# Substitutions in a minibinder against a DUF4253 domain-containing protein

The target was a bacterial DUF4253 domain-containing protein.

Target sequence: MINLEVIKHYQTNGINCDVTTKDVINKLQDWDRRFGVTISDVEHDQVTVYFQTLPDNLQELAIEIYDFCPDVIDQGYGCMDDMLSMMSESSQEINEEIRALLEGVDMDNPDFGLQILANVLKIEQKVSLWWD

Starting binder sequence: MMTRAELRKISEEELAASPGWEITPINFNIIVSTLQHLQEKDTEGKANEKWLRRMFRHFLKYLGTPKPQ

The two are predicted to dock like this:
């Protein structure tokens, strides 16, 4: 059973993105019912969520996460192209961890960040949420 | 807008605050350059120091190496 007292204590929210503390609590309860979740790294504007099980369609879960917490993509996995460009400019080859994240990802597709997030969910079974 | 020297300083602080992680100097500089580029692209003023520190930890996860412990 998920412990939501820490969310209440920190009043964790994304109010600049119209996500209230109640919205966070409701989403975590929903994910716990569906997947079984635990949480860590809770602060007033962040929480890390670990999924005990995953759905078959990870793209749909990635879209759900994006709708709830846009910064996971807009200020996270959607910025991976910039990191890769800087690596290329420095003549650095990608490592095995990055290669796994990019499996099946079309970096020219504007939705590449969602594709990476789906791979992250598959590999790590967690997502770190934050709102500016 | 943080200068590159300021970005390096906060990145060094975040790395020091991540004792389970190590990183090569080359990959560290790649993260700093990426932060600099993200800051330059920021049209909405979201790239404040707190956000940049969070982005460092994000990139460290993929360009750094967990320490054996």
């Amino acid at each position: 059973m998920i412990n939501l007292e820490v969310i209440k204590h920190y009043q964790t929210n994304g109010i600049n993105c119209d996500v209230t503390t109640k919205d966070v609590i409701n989403k975590l309860q929903d994910w716990d019912r569906r997947f079984g979740v635990t949480i860590s790294d809770v602060e007033h504007d962040q929480v890390t969520v670990y999924f005990q099980t995953l759905p078959d369609n990870l793209q749909e879960l990635a879209i759900e996460i994006y709708d709830f917490c846009p910064d996971v993509i807009d200020q996270g996995y959607g910025c991976m192209d910039d990191m890769l460009s800087m690596m290329s400019e420095s003549s650095q080859e990608i490592n095995e961890e990055i290669r796994a994240l990019l499996e099946g990802v079309d970096m020219d597709n504007p939705d590449f960040g969602l594709q990476i997030l789906a791979n992250v969910l598959k590999i790590e079974q967690k997502v770190s949420l934050w709102w500016d | 807008m943080m200068t590159r020297a300021e970005l390096r300083k906060i990145s060094e602080e975040e790395l020091a605050a991540s004792p389970g992680w190590e990183i090569t100097p080359i990959n560290f500089n790649i993260i700093v350059s990426t932060l600099q580029h993200l800051q330059e692209k920021d049209t909405e003023g979201k790239a404040n120091e707190k956000w940049l520190r969070r982005m460092f930890r994000h990139f460290l996860k993929y360009l750094g190496t967990p320490k054996p412990q």

All structures were computed, and each effect came from comparing predicted complexes rather than from measurement.

Round 1. In a word, the predicted effect of N48→L/R57→E was neutral, and the starting design remained the parent sequence, the best so far and the basis for the next round. The binder's N48, in a loop, had only grazed target D132, and leucine found no lasting partner. Position 57, in the binder's third helix, made no consistent contact as either arginine or glutamate. Even a charge reversal was tolerated, probably because neither side chain was doing much at the interface.

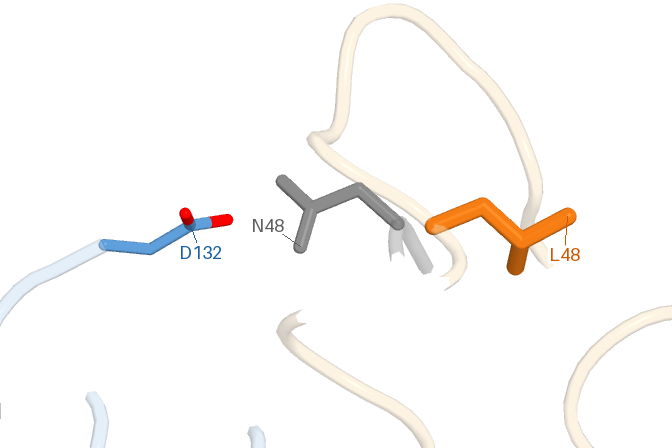
N48→L near target D132, with the old side chain in gray, the new one in orange and target residues in blue. These views use one predicted model apiece and draw its polar contacts as dashes; only those that persist from model to model count as bonds in the text.

Round 2. With Y62→A/L63→F, the complex was predicted to be far less stable, and the pair was dropped. In the binder's third helix, Y62 had rested against target Y77, M80, I98 and L101, with a hydrogen bond to Y77 and a backbone hydrogen bond to N95. Its neighbor L63 had covered target M83 and M87. The variant could not be placed on the target with confidence, so its contacts were unknown. Removing a large ring from a hydrophobic patch and adding bulk next door were both plausible causes.

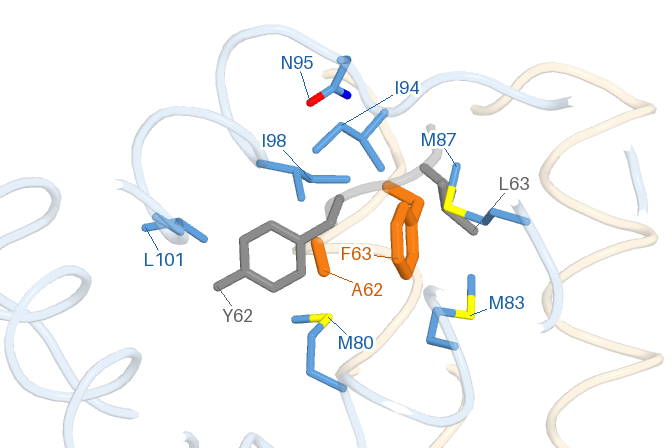
Y62→A/L63→F with target M80, M83, M87, N95, I98 and L101.

Round 3. Judged against the parent sequence, K61→L diminished predicted binding and was not kept. The binder's K61, in the third helix, had formed a salt bridge with target E124 while lying close to the like charge of target K126. Leucine kept no regular contact with the target. An attraction and a repulsion had disappeared together, so the contacts alone did not settle why the variant fared worse.

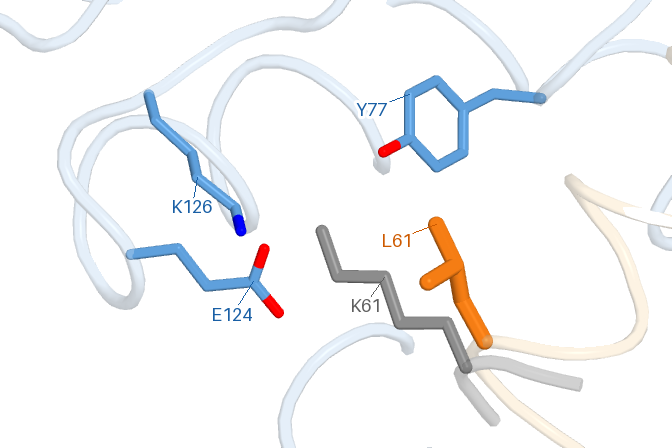
K61→L with target Y77, E124 and K126.

Round 4. K46→F/F59→D disfavored binding in the prediction, and the parent sequence stood. The binder's loop residue K46 had only brushed target Q75 and D132, and phenylalanine likewise just reached Q75. In the third helix, aspartate at 59 still touched target M83, as F59 had, but the binder's Y62 lost its contact with target M80. A carboxylate is costly to bury against methionine, which made F59→D the likelier cause, although it was not tested alone.

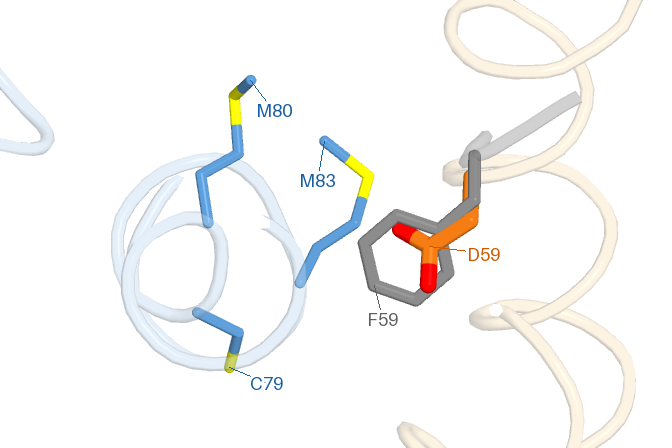
F59→D with target C79, M80 and M83.

Round 5. Versus the parent sequence, the W51→H variant was predicted to be about as good a binder, and it was not adopted. Early in the binder's third helix, W51 had leaned on target Q75 and hydrogen-bonded to it. Histidine did both and added a hydrogen bond to target D132. The full bulk of tryptophan thus seemed dispensable here, while the extra polar contact brought no net gain.

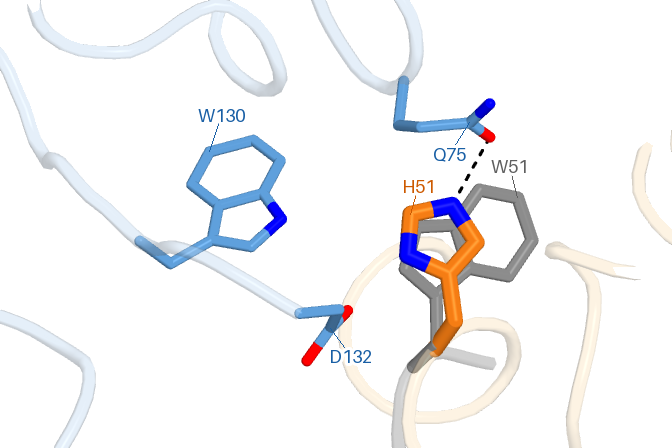
W51→H with target Q75, W130 and D132.

Round 6. The I26→T/W51→R variant far outperformed the parent sequence in the prediction and replaced it. Threonine at 26, in the binder's second helix, lay against target Q92 just as isoleucine had. Arginine at 51 gave up tryptophan's contacts with target Q75 and instead ran alongside target D132, forming a salt bridge with it. The binder's H58 also gained a hydrogen bond to the backbone of target G76. Pairing a positive charge with this acidic part of the target was the most evident explanation, but the share of each substitution was unknown.

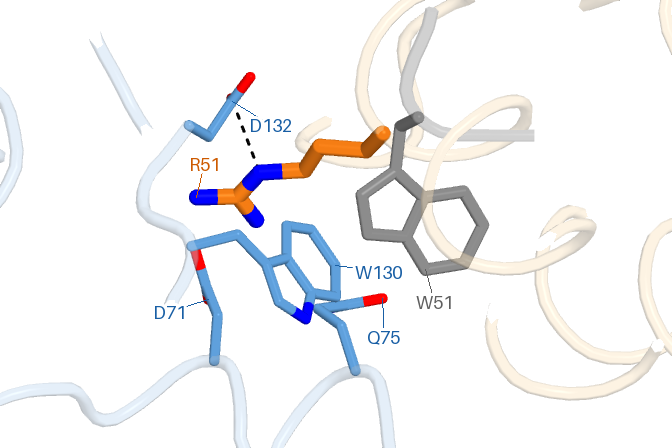
W51→R with target D71, Q75, W130 and D132.

Round 7. The one-word prediction for T34→V/H58→M was worse, so neither was carried forward. In the binder's second helix, valine at 34 kept threonine's contacts with target D82 and M83 and added M86, while the binder's S33 lost M86. In the third helix, methionine at 58 still lay on target G76 and Y77 but lacked histidine's hydrogen bond to the G76 backbone. The binder's F59 and Y62 both lost contact with target M80. A flexible chain may have suited the surface at 58 less well than a flat ring, though valine could also have been responsible.

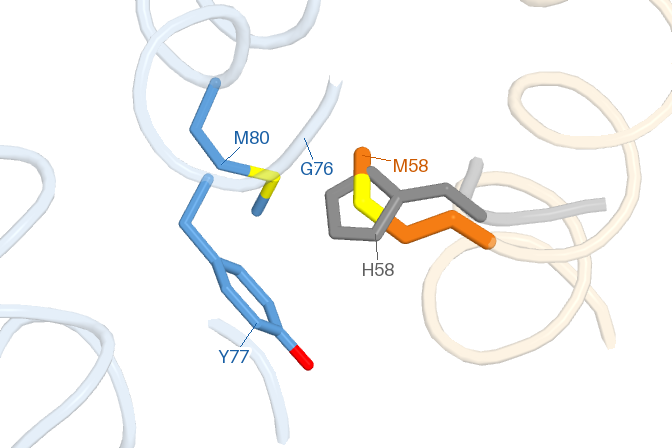
H58→M with target G76, Y77 and M80.

Round 8. Once the binder acquired R54→K, the complex was expected to be about as stable as before, and the parent sequence was retained. The binder's R54, in the third helix, had formed a salt bridge with target D45 and rested on target W130. Lysine preserved both, adding a salt bridge to target E43 and a hydrogen bond to target Q46. The binder's K50 and H58 picked up packing against target D45 and W130, respectively. These additions made no clear difference, perhaps because exposed polar contacts largely replace interactions with water.

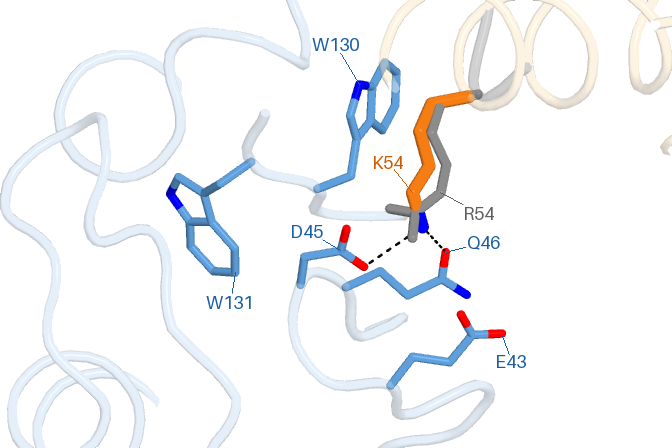
R54→K with target E43, D45, Q46 and W130.

Round 9. Compared with the parent sequence, R57→Y/K61→L conferred weaker predicted binding and was set aside. The binder's R57 had scarcely reached target Q46, and tyrosine found nothing to hold. Leucine at 61 again gave up the salt bridge to target E124 and only skimmed target E97. The binder also lost the hydrogen bond from H58 to target G76 and the packing of F59 on target M80. Since K61→L alone had been unfavorable in round 3, it could have accounted for this result, and the tyrosine offered no rescue.

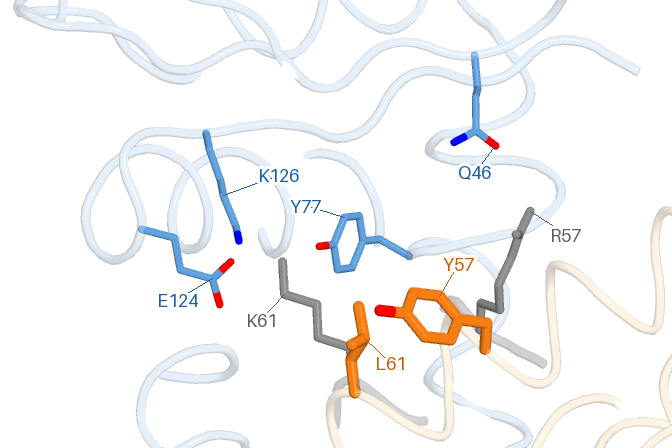
R57→Y/K61→L with target Q46, Y77, E124 and K126.

Round 10. At the interface, R51→F/K61→R was computed to disfavor binding, and the pair was discarded. Phenylalanine at binder position 51 returned to target Q75 and gave up the salt bridge with target D132. Arginine at 61 behaved like lysine, pairing with target E124 near target K126, and the binder's M55 gained a contact with target G76. As the contacts at 61 were unchanged, the loss of R51 was the more likely cause, in keeping with round 6.

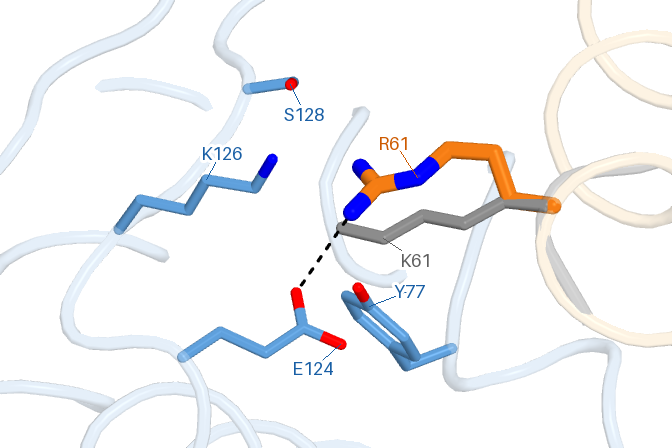
K61→R with target Y77, E124, K126 and S128.

Round 11. Next to the parent sequence, the T34→L/K61→I variant was predicted to be the weaker binder and went no further. Leucine at binder position 34 added target M86 to threonine's contacts with D82 and M83, while isoleucine at 61 lost target E124 and found no replacement. The binder's Y62 gained target M83, but its S33, L38 and F59 lost target M86, D82 and M80, respectively. As with valine in round 7, a more hydrophobic residue at 34 seemed to redistribute the packing more than extend it, though either substitution could have caused the decline.

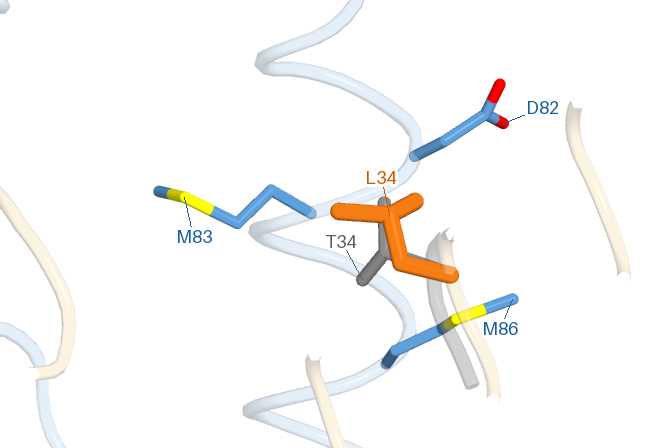
T34→L with target D82, M83 and M86.

Round 12. When I30→T was assessed, the modelled binder underperformed the parent sequence, so isoleucine stayed. In the binder's second helix, I30 had spanned target M86, M87, S90 and Q92. The smaller threonine kept the two methionines, lost S90 and hydrogen-bonded to Q92, as did the binder's N27. The new hydrogen bonds apparently failed to make up for reduced nonpolar coverage of this methionine-rich surface.

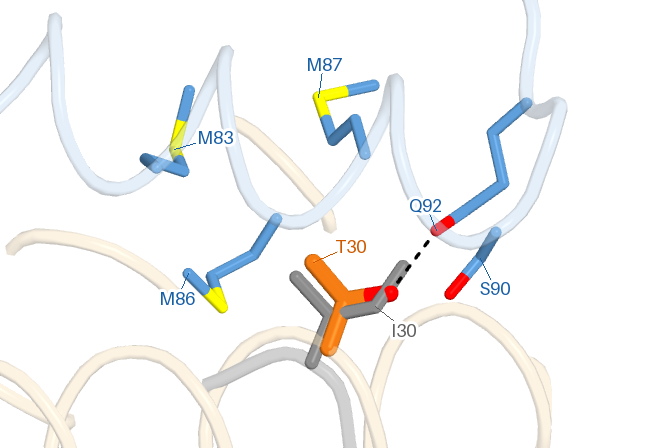
I30→T with target M83, M86, M87, S90 and Q92.

Round 13. Summed up in a word, the prediction for K41→W was worse, and lysine was kept. The binder's K41, in the second helix, had formed a salt bridge with target D82. Tryptophan made no persistent contact, and the only gain was the binder's K50 settling against target D132. The site appeared to reward a charge partner for D82 and to offer no pocket for a large ring.

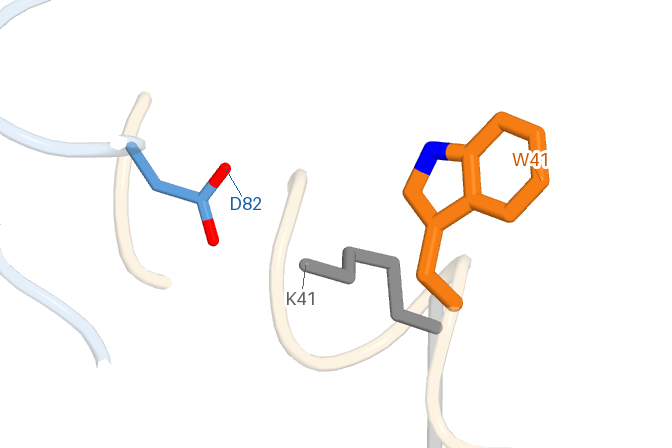
K41→W near target D82.

Round 14. With K61→P in the binder, the complex was predicted to be roughly as stable as before, and the parent sequence did not change. Proline lost both the salt bridge to target E124 and the proximity to target K126, and it made only glancing contact with target E97. This suggested that the salt bridge was dispensable and that its loss did not by itself explain round 3. The contacts did not show why proline, usually awkward in a helix, was tolerated where leucine was not.

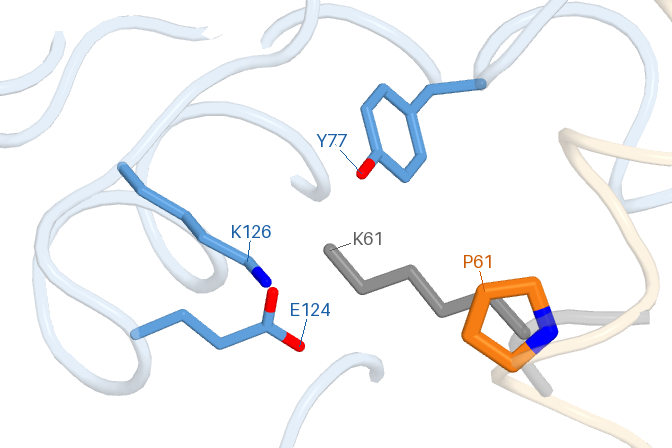
K61→P with target Y77, E124 and K126.

Round 15. Relative to the parent sequence, K50→R/M55→E reduced predicted binding and was rejected. Both positions lay in the binder's third helix. Arginine at 50 kept lysine's salt bridge to target D45 and added another to target D132. Glutamate at 55 kept methionine's contact with target Q75 but lost target C79. Bringing a negative charge toward an already acidic region may have outweighed the added salt bridge, although the two effects were not separated.

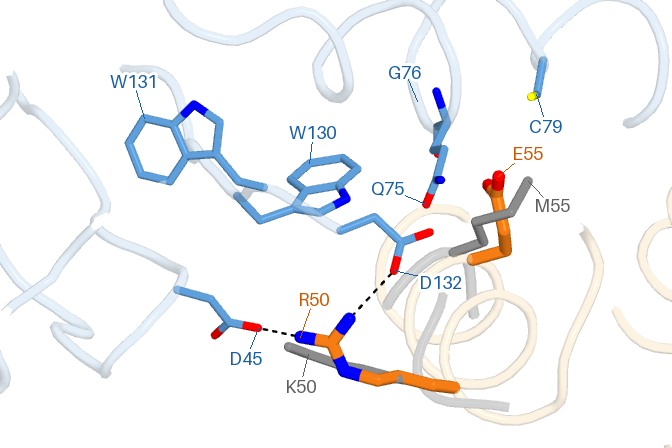
K50→R/M55→E with target D45, Q75, C79 and D132.

Round 16. Within the binding region, F59→I/L63→M was predicted to disfavor binding strongly, and the parent sequence was kept. The binder's F59 had reached target C79, M80 and M83, whereas isoleucine reached only M83. Methionine at 63 matched leucine's contacts with target M83 and M87. The binder's H58 also lost its hydrogen bond to target G76, and its Y62 lost target M80. Both new residues were hydrophobic, so shape evidently mattered here too. The reduced coverage at 59 was the clearest suspect, without clearing L63→M.

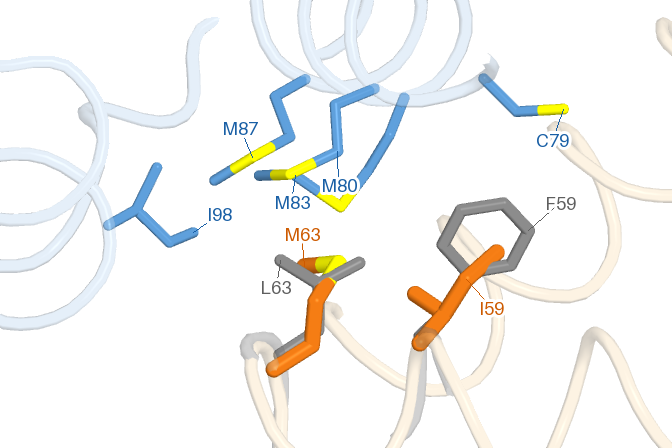
F59→I/L63→M with target C79, M80, M83 and M87.

Round 17. Against the parent sequence, the R54→E variant was expected to be a much weaker binder and was not taken up. Glutamate at binder position 54 still lay on target W130, but the salt bridge to target D45 was gone, and the new carboxylate sat near target D45, D71 and D132. Since lysine had been tolerated in round 8, repulsion from this acidic cluster was the likely reason for so large a drop.

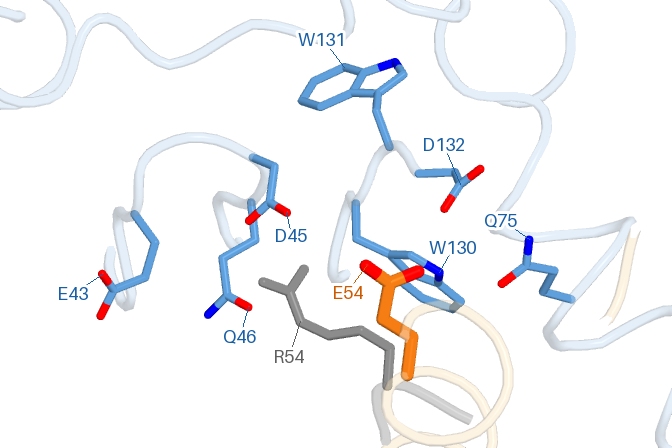
R54→E with target D45, D71, W130 and D132.

Round 18. The H58→F binder was predicted to outperform the parent sequence and took its place. Phenylalanine gave up histidine's hydrogen bond to the backbone of target G76, kept the packing on G76 and Y77, and extended to target M80. The binder's F59 and Y62 lost their own contacts with M80. Glycine leaves an open spot on a helix surface, and a flat nonpolar ring probably covered it well. The result also suggested that the lost hydrogen bond was not enough to explain round 7.

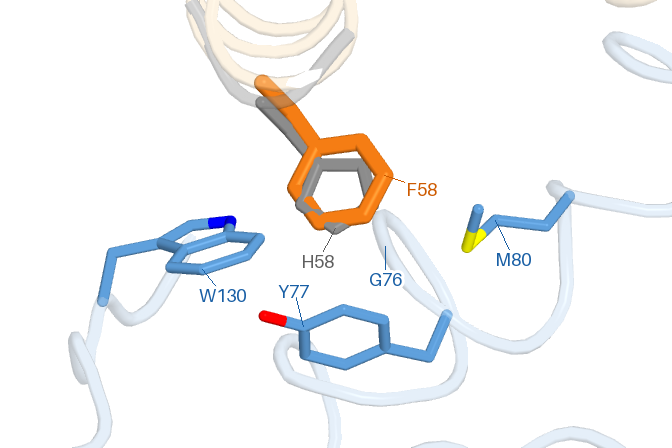
H58→F with target G76, Y77, M80 and W130.

Round 19. In a word, the prediction for R54→Y/M55→Q was better, and both were carried forward. Tyrosine at binder position 54 gave up the salt bridge to target D45 but rested against both Q75 and W130 of the target. Glutamine at 55 lost target C79, stayed against Q75 and hydrogen-bonded to its side chain and backbone. The binder's K50 gained target W130 and its F59 gained target C79, while its K61 moved away from target E124 and K126. A close fit around Q75 plausibly drove the gain, though neither substitution was isolated. Position 54 evidently did not need a positive charge, which supported repulsion as the explanation for round 17.

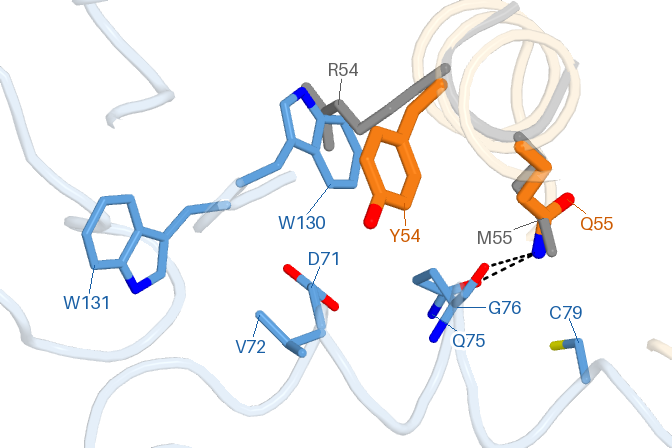
R54→Y/M55→Q with target Q75, G76, C79 and W130.

The round 19 variant was the best design overall. It carried I26→T/W51→R/R54→Y/M55→Q/H58→F, had a confidently modelled interface and was predicted to bind far better than the starting design.

Final binder sequence: MMTRAELRKISEEELAASPGWEITPTNFNIIVSTLQHLQEKDTEGKANEKRLRYQFRFFLKYLGTPKPQ

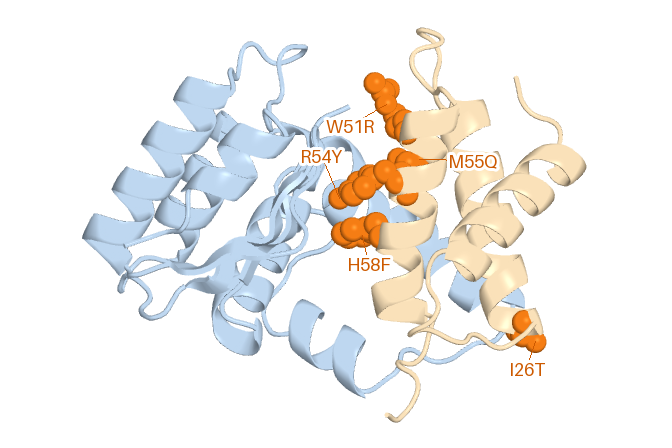
The final complex, with the target in pale blue, the binder in pale orange and the side chains that differ from the start as orange spheres.

The predictions favored a binder that covered the target's hydrophobic surface, from G76 and Y77 through M80, M83, M86 and M87 to I98 and L101, with well-fitted side chains. These were isoleucine at binder position 30, phenylalanine at 58 and 59, tyrosine at 62 and leucine at 63. Positions 30 and 58 were supported by single substitutions, and the others only by pairs. Variants with smaller residues at 30, 59 or 62 all fared worse, as did the pairs that put valine or leucine in place of the binder's T34.

Around that surface, the predictions favored positive charges facing the target's acids: binder K41 at target D82, K50 at D45 and R51 at D132. Tyrosine at binder position 54 and glutamine at 55 together suited target Q75 and W130. The things to avoid were negative charge near the target's acidic cluster, above all at binder position 54, and large hydrophobic residues at 41 or 61, where they found nothing to pack against.